Q: The target is a (2Fe-2S) ferredoxin domain-containing protein from Bacteroidota: MGTEKIPIVICLGSSCFSRGNRETLEVIKSYLKTKKIEDKVVFKGQLCTESCNKGPVIWINNQKFEAVTQNNVVSILNQALKSIL

The starting minibinder is: GPPQEFENMDFMEEMLELEEKSLKKIAKRLKKAKEKKRSGGRSYKELFLEVVASDPELQKKFPKVVKNREVLEAMGDDMDKHDDDIDKVVEALQ

Predicted complex (target, then binder):
Amino acid sequence: MGTEKIPIVICLGSSCFSRGNRETLEVIKSYLKTKKIEDKVVFKGQLCTESCNKGPVIWINNQKFEAVTQNNVVSILNQALKSIL
Amino acid sequence: GPPQEFENMDFMEEMLELEEKSLKKIAKRLKKAKEKKRSGGRSYKELFLEVVASDPELQKKFPKVVKNREVLEAMGDDMDKHDDDIDKVVEALQ
Repeated sequence: MGTEKIPIVICLGSSCFSRGNRETLEVIKSYLKTKKIEDKVVFKGQLCTESCNKGPVIWINNQKFEAVTQNNVVSILNQALKSIL
Repeated sequence: GPPQEFENMDFMEEMLELEEKSLKKIAKRLKKAKEKKRSGGRSYKELFLEVVASDPELQKKFPKVVKNREVLEAMGDDMDKHDDDIDKVVEALQ
């Protein structure tokens, strides 16, 4: 029943930092712990992004989500990670 | 692929926390320079690297990030690439 891990990539760059990605990372970490799915995801960061000016940007399961904030990230995670919840 | 450190969530959290605390210290330095009317002209990368090298509190709190010269250089380069966004952060901290 699904042994593959879902990749989550977050932008660590200064532009996404200025738009609140540190707070968003904290929410993601708490979400993964609370849902007990840390072992079902592969979490990665990167500094150089192609979409820095549309940030903050997060990729979940190879799907790009733009304008991600601490206010909408849980809804995005619920949608994108539904198969492993 | 990204560096191995960028697959470690604790390391990534420390990077972002170091950036936040360094920018607070940079904002204080730039505010004092305005009050004295001189000492401008340095890039955010130069200010960032100097703050990290001269501040024992940051070095003690974030030893893994501070010891990683490649990561510090990349953070500084990225600050300079997006200096207009960093300007807004610094101004908000003043």

A: All structures and binding effects discussed here are computed predictions, not measurements.

Q: Binder L16, in helix 1, rests against target L12 and R22. Would swapping the parent for the L16R mutant improve binding?

A: No, the prediction is a lateral change, so the parent stays. Arginine trades target L12 for F17 and forms a salt bridge with E26, but lies against the positive R22. Attraction and repulsion may roughly cancel.

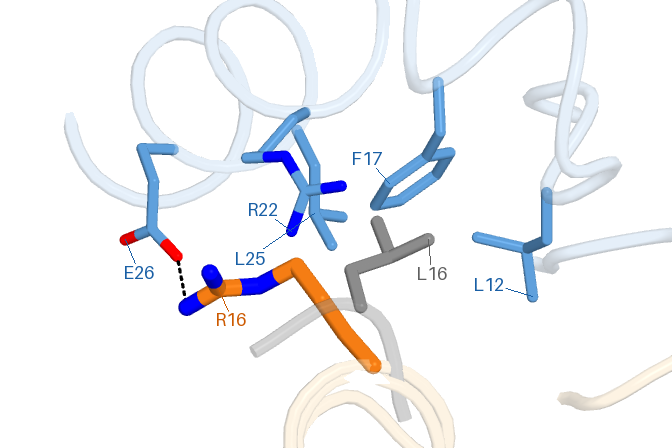
L16R, with the old side chain gray, the new one orange, and target L12, F17, R22, L25 and E26 blue. Throughout, dashed lines are the polar contacts of just the one model drawn; the discussion ignores those that don't recur across predictions.

Q: Binder F6, in a loop, touches target L12, G45, Q46 and L47, with a backbone hydrogen bond to G45. If I introduce F6R, does binding go down?

A: Yes, predicted binding drops. The mutant cannot be placed reliably, so its contacts are unknown. A charge plausibly suits this largely nonpolar patch poorly.

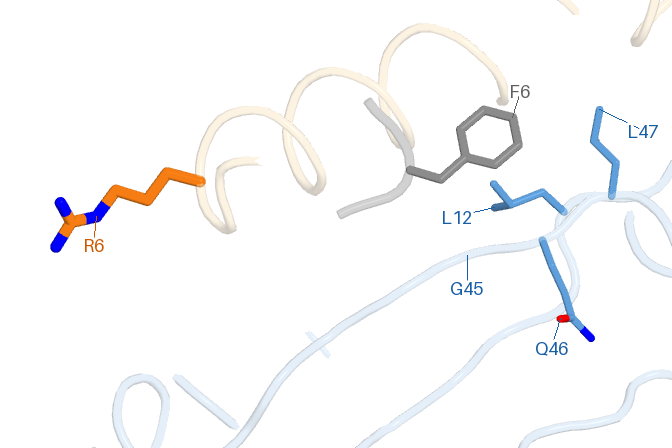
F6R laid onto the parent's pose, with target L12, G45, Q46 and L47.

Q: Binder M79, in helix 5, only grazes target S14. Is M79Q positive, negative or null for affinity?

A: Strongly negative, by prediction, and no dependable bound arrangement emerges. So slight a contact doesn't explain the loss; perhaps methionine supports the binder's own fold.

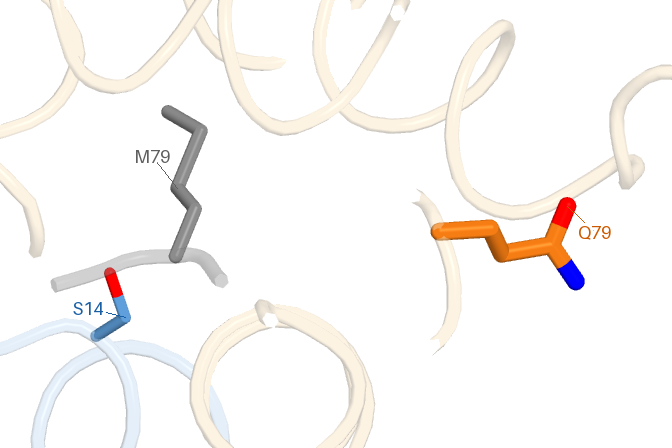
M79Q laid onto the parent's pose, with target S14.

Q: Consider V89I, in binder helix 6, where valine meets target S18. Does it raise, lower or preserve binding?

A: It preserves predicted binding. Isoleucine keeps target S18 and also reaches F17, apparently to little benefit, so the parent keeps valine.

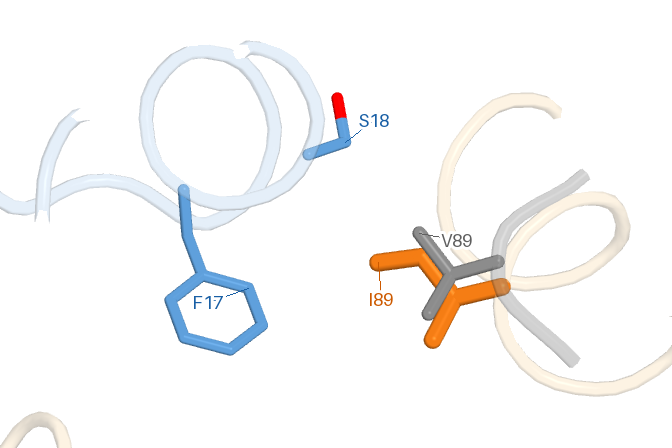
V89I beside target F17 and S18.

Q: Binder A74, in helix 5, just brushes target L47. What happens with A74M?

A: Binding is predicted to improve. Methionine settles against target L47, probably because its longer nonpolar side chain covers a surface that alanine can hardly reach. This mutant becomes the parent.

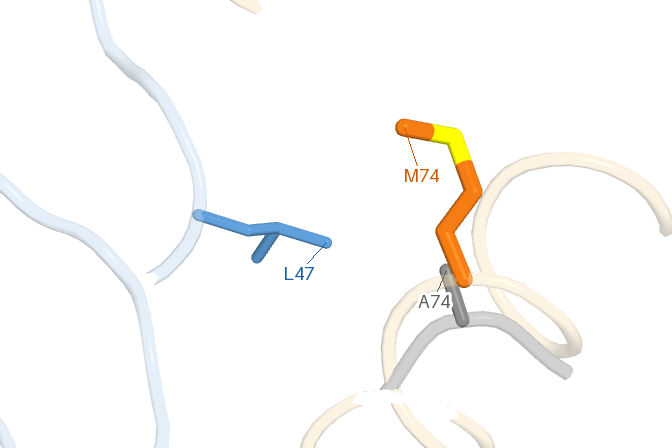
A74M beside target L47.

Q: Binder F6 now touches target L12, G45 and L47. Would the F6V mutant improve on the parent?

A: No, it is a predicted setback. Valine keeps target L12 and the backbone hydrogen bond to G45, but no longer packs against G45 or L47. It seems too small to fill the ring's place.

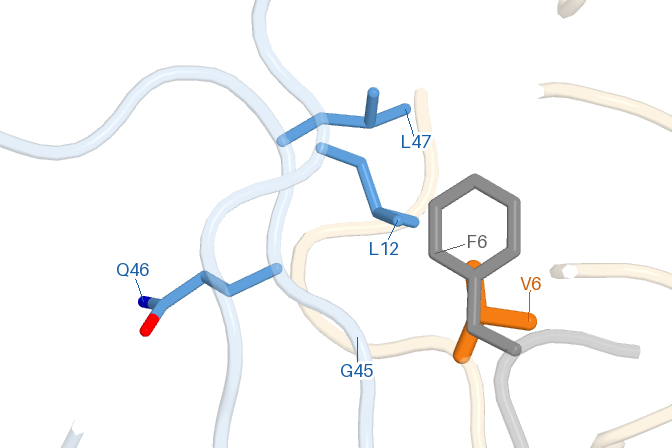
F6V with target L12, G45, Q46 and L47.

Q: Binder E20, in helix 1, lies against target F17 and forms a salt bridge with R22. If I introduce E20I, does binding fall?

A: Yes, it is expected to. Isoleucine retains target F17 but loses R22, and the hydrogen bond from binder E19 to target S14 also disappears. Nonpolar contact with the ring alone may not make up for these losses.

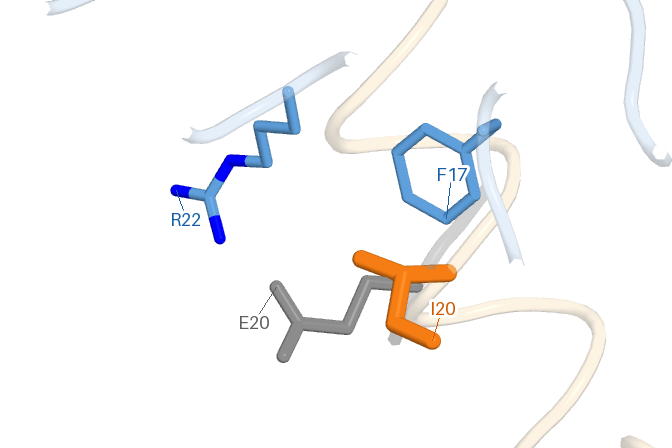
E20I beside target F17 and R22.

Q: Binder M9, early in helix 1, contacts target L25, K29 and F43. How does M9P rate for affinity: positive, negative or null?

A: Positive, by prediction, and it is carried forward. Proline keeps target K29 and F43 but gives up L25, so the contacts don't explain the gain. Proline often suits the start of a helix and may steady this one.

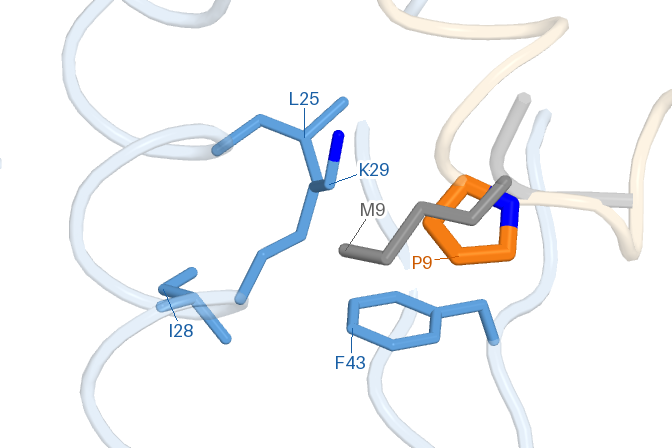
M9P with target L25, I28, K29 and F43.

Q: Consider E19K in binder helix 1, where glutamate hydrogen-bonds to target S14. Does it raise, lower or preserve binding?

A: It raises predicted binding and joins the parent. Lysine still bonds to target S14, adds a hydrogen bond to the L12 backbone and lies along F17. The likely advantage is an amine that can donate to a backbone carbonyl, on a carbon chain long enough to cover the ring.

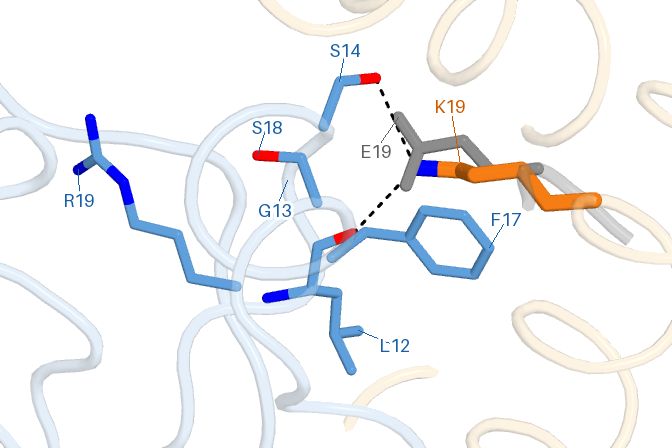
E19K with target L12, G13, S14, F17, S18 and R19.

Q: Binder S54, in helix 2, has no lasting contact with the target. What happens when the binder carries S54E?

A: Computed binding stays level, and the parent is unchanged. Glutamate finds no steady partner either, presumably because it lies outside the interface.

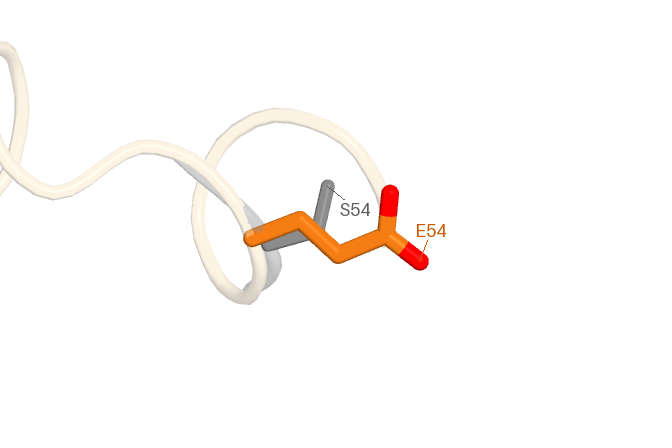
S54E, with no target residue near enough to draw.

Q: Binder M74 sits against target L47. Would swapping the parent for the M74A mutant be an improvement?

A: No, the modelled result is a setback. Alanine scarcely reaches target L47, and although binder F6 picks up that contact, it apparently cannot compensate. Methionine stays.

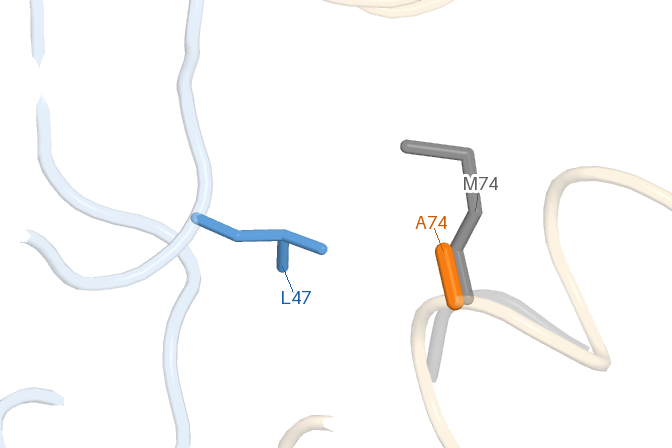
M74A beside target L47.

Q: Binder E20 now packs against both target F17 and R22, keeping its salt bridge. If I introduce E20P, does binding go down?

A: Yes, predicted binding drops sharply. Proline touches only target F17. Besides losing target R22, it probably distorts helix 1, since this far into a helix the backbone needs the amide hydrogen that proline lacks.

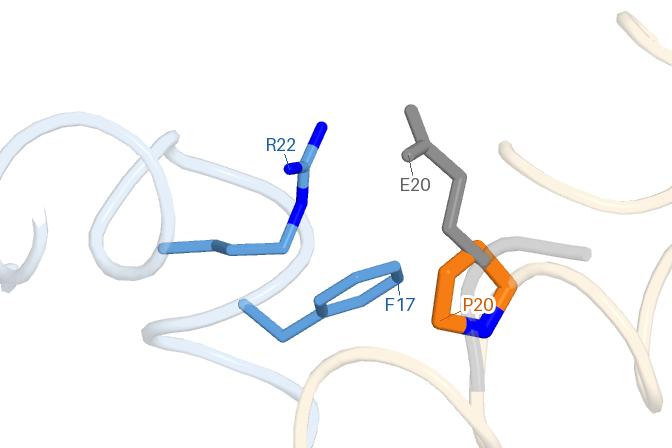
E20P beside target F17 and R22.

Q: Take the same glutamate, against target F17 and R22. Is E20H positive, negative or null for affinity?

A: Positive, the prediction says, making this the new parent. Histidine packs against both target residues, while binder E17 takes over the salt bridge to R22. Binder L16 and V89 also reach target F17. Unlike isoleucine and proline, histidine stays in touch with target R22, which may matter more here than a negative charge.

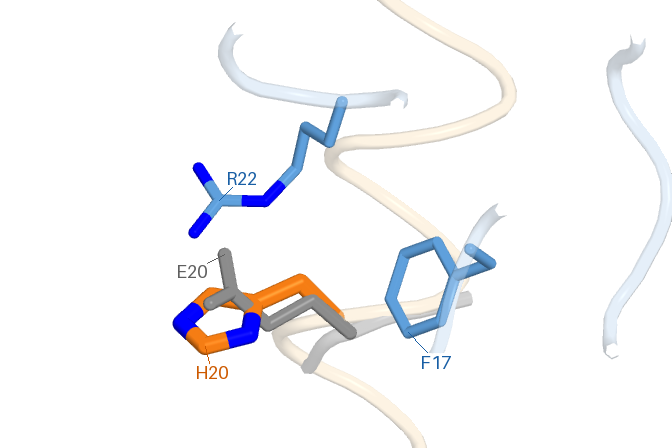
E20H beside target F17 and R22.

Q: Consider N8D, at a binder loop position with no stable target contact. Does it raise, lower or preserve binding?

A: It preserves modelled binding and is not adopted. Aspartate makes no steady contact either. A salt bridge appears between binder E5 and target K44, but seems to add little.

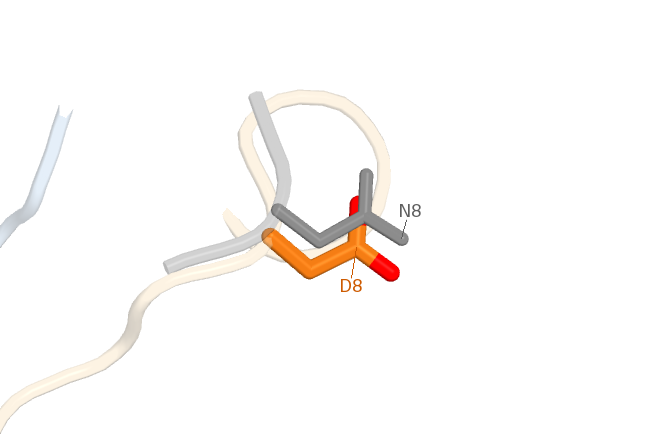
N8D, with no target residue near enough to draw.

Q: Binder E17, in helix 1, pairs with target R22 and lies near the similarly charged target E26. What happens with E17D?

A: Binding is expected to stay level, so glutamate remains. Aspartate has the same attraction and repulsion, suggesting that the difference in length matters little.

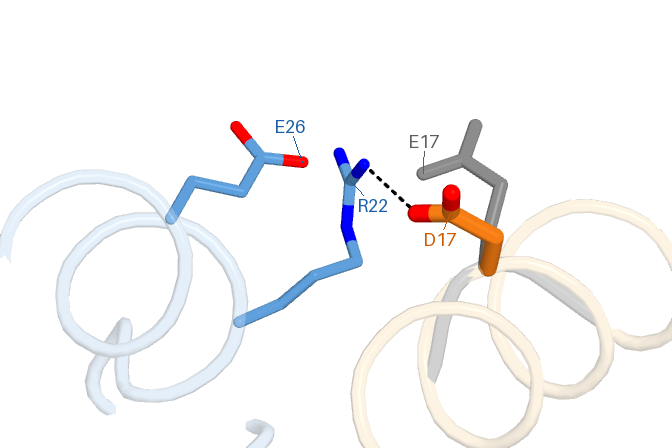
E17D beside target R22 and E26.

Q: Binder F6 currently rests on target L12 and G45, with its backbone bond to G45. Would the F6H mutant improve on the parent?

A: No, it is a large predicted setback. Histidine holds no steady target contact, and binder P9 and D10 lose their hold on target K29. A smaller, polar ring apparently cannot anchor this loop.

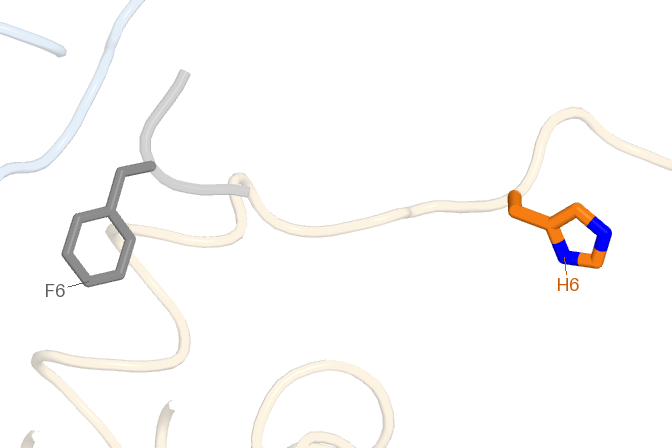
F6H, with the parent laid onto the mutant's pose and no target residue near enough to draw.

Q: Binder E13, in helix 1, touches target L25 and the like-charged E26, and forms a salt bridge with K29. If I introduce E13K, does binding go down?

A: No, predicted binding holds steady, and the parent stays. Lysine pairs with target E26 but leaves L25 and K29, probably an even exchange.

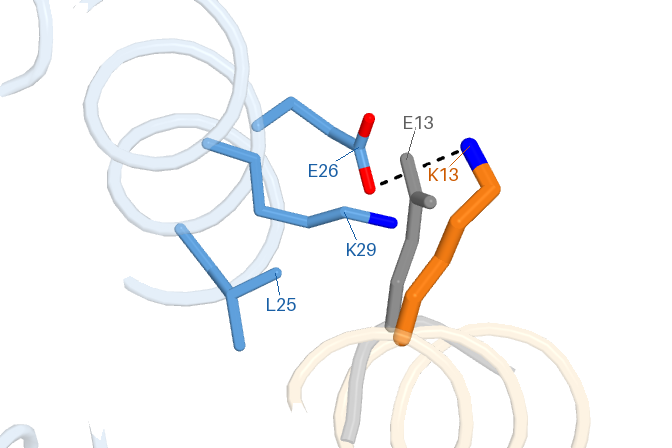
E13K with target L25, E26 and K29.

Q: Binder K19 hydrogen-bonds to target S14 and the L12 backbone, and lies along F17. Is K19L positive, negative or null for affinity?

A: Negative, by prediction, so lysine is kept. Leucine still meets target F17 but can form neither hydrogen bond, and binder L16 and V89 slip off that ring. Since glutamate also trails lysine, the position seems to favor a long side chain with a hydrogen-bond donor at its tip.

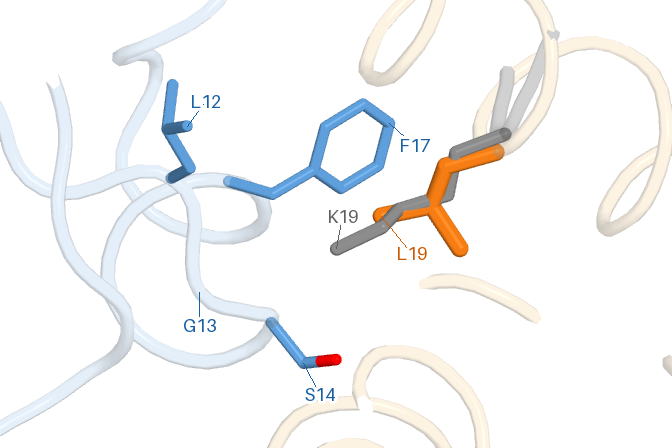
K19L with target L12, G13, S14 and F17.

Q: Which design comes out best overall?

A: The one carrying M9P, E19K, E20H and A74M. It is predicted to bind far better than the start, with a confidently modelled interface. Its sequence is: GPPQEFENPDFMEEMLELKHKSLKKIAKRLKKAKEKKRSGGRSYKELFLEVVASDPELQKKFPKVVKNREVLEMMGDDMDKHDDDIDKVVEALQ

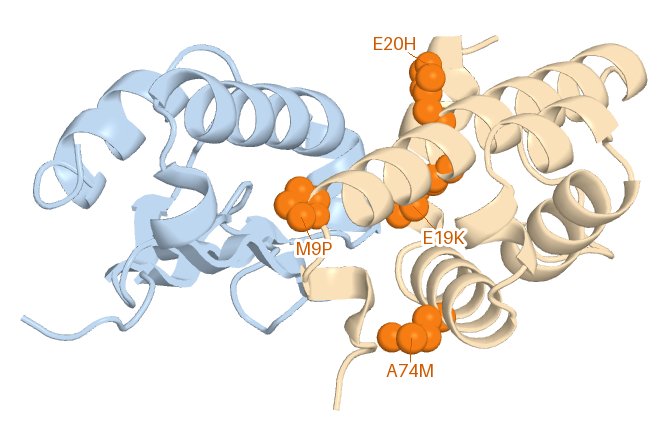
The final complex, with the target pale blue, the binder pale orange and the side chains that differ from the start as orange spheres.

Q: What does this target want from a binder?

A: The predictions favor an interface built on binder helix 1 and the loop before it. Position 6 prefers phenylalanine, a large nonpolar ring against target L12 and G45. Proline suits position 9, at the helix start. Position 19 favors lysine, bonding to target L12 and S14 while covering F17. Position 20 favors histidine against target F17 and R22, with either acidic residue at binder position 17 supplying the salt bridge.

In helix 5, the predictions favor methionine at position 74 to reach target L47, and keeping methionine at 79. Binder D78 and D85 hydrogen-bond to target S14 and S15 respectively, though no substitution tests their importance.

They argue against small, polar or charged replacements at binder position 6, losing the hydrogen bonds at 19, and side chains at 20 that abandon target R22, especially proline. Merely exchanging one salt bridge for another, or adding charge away from the interface, brings no predicted gain.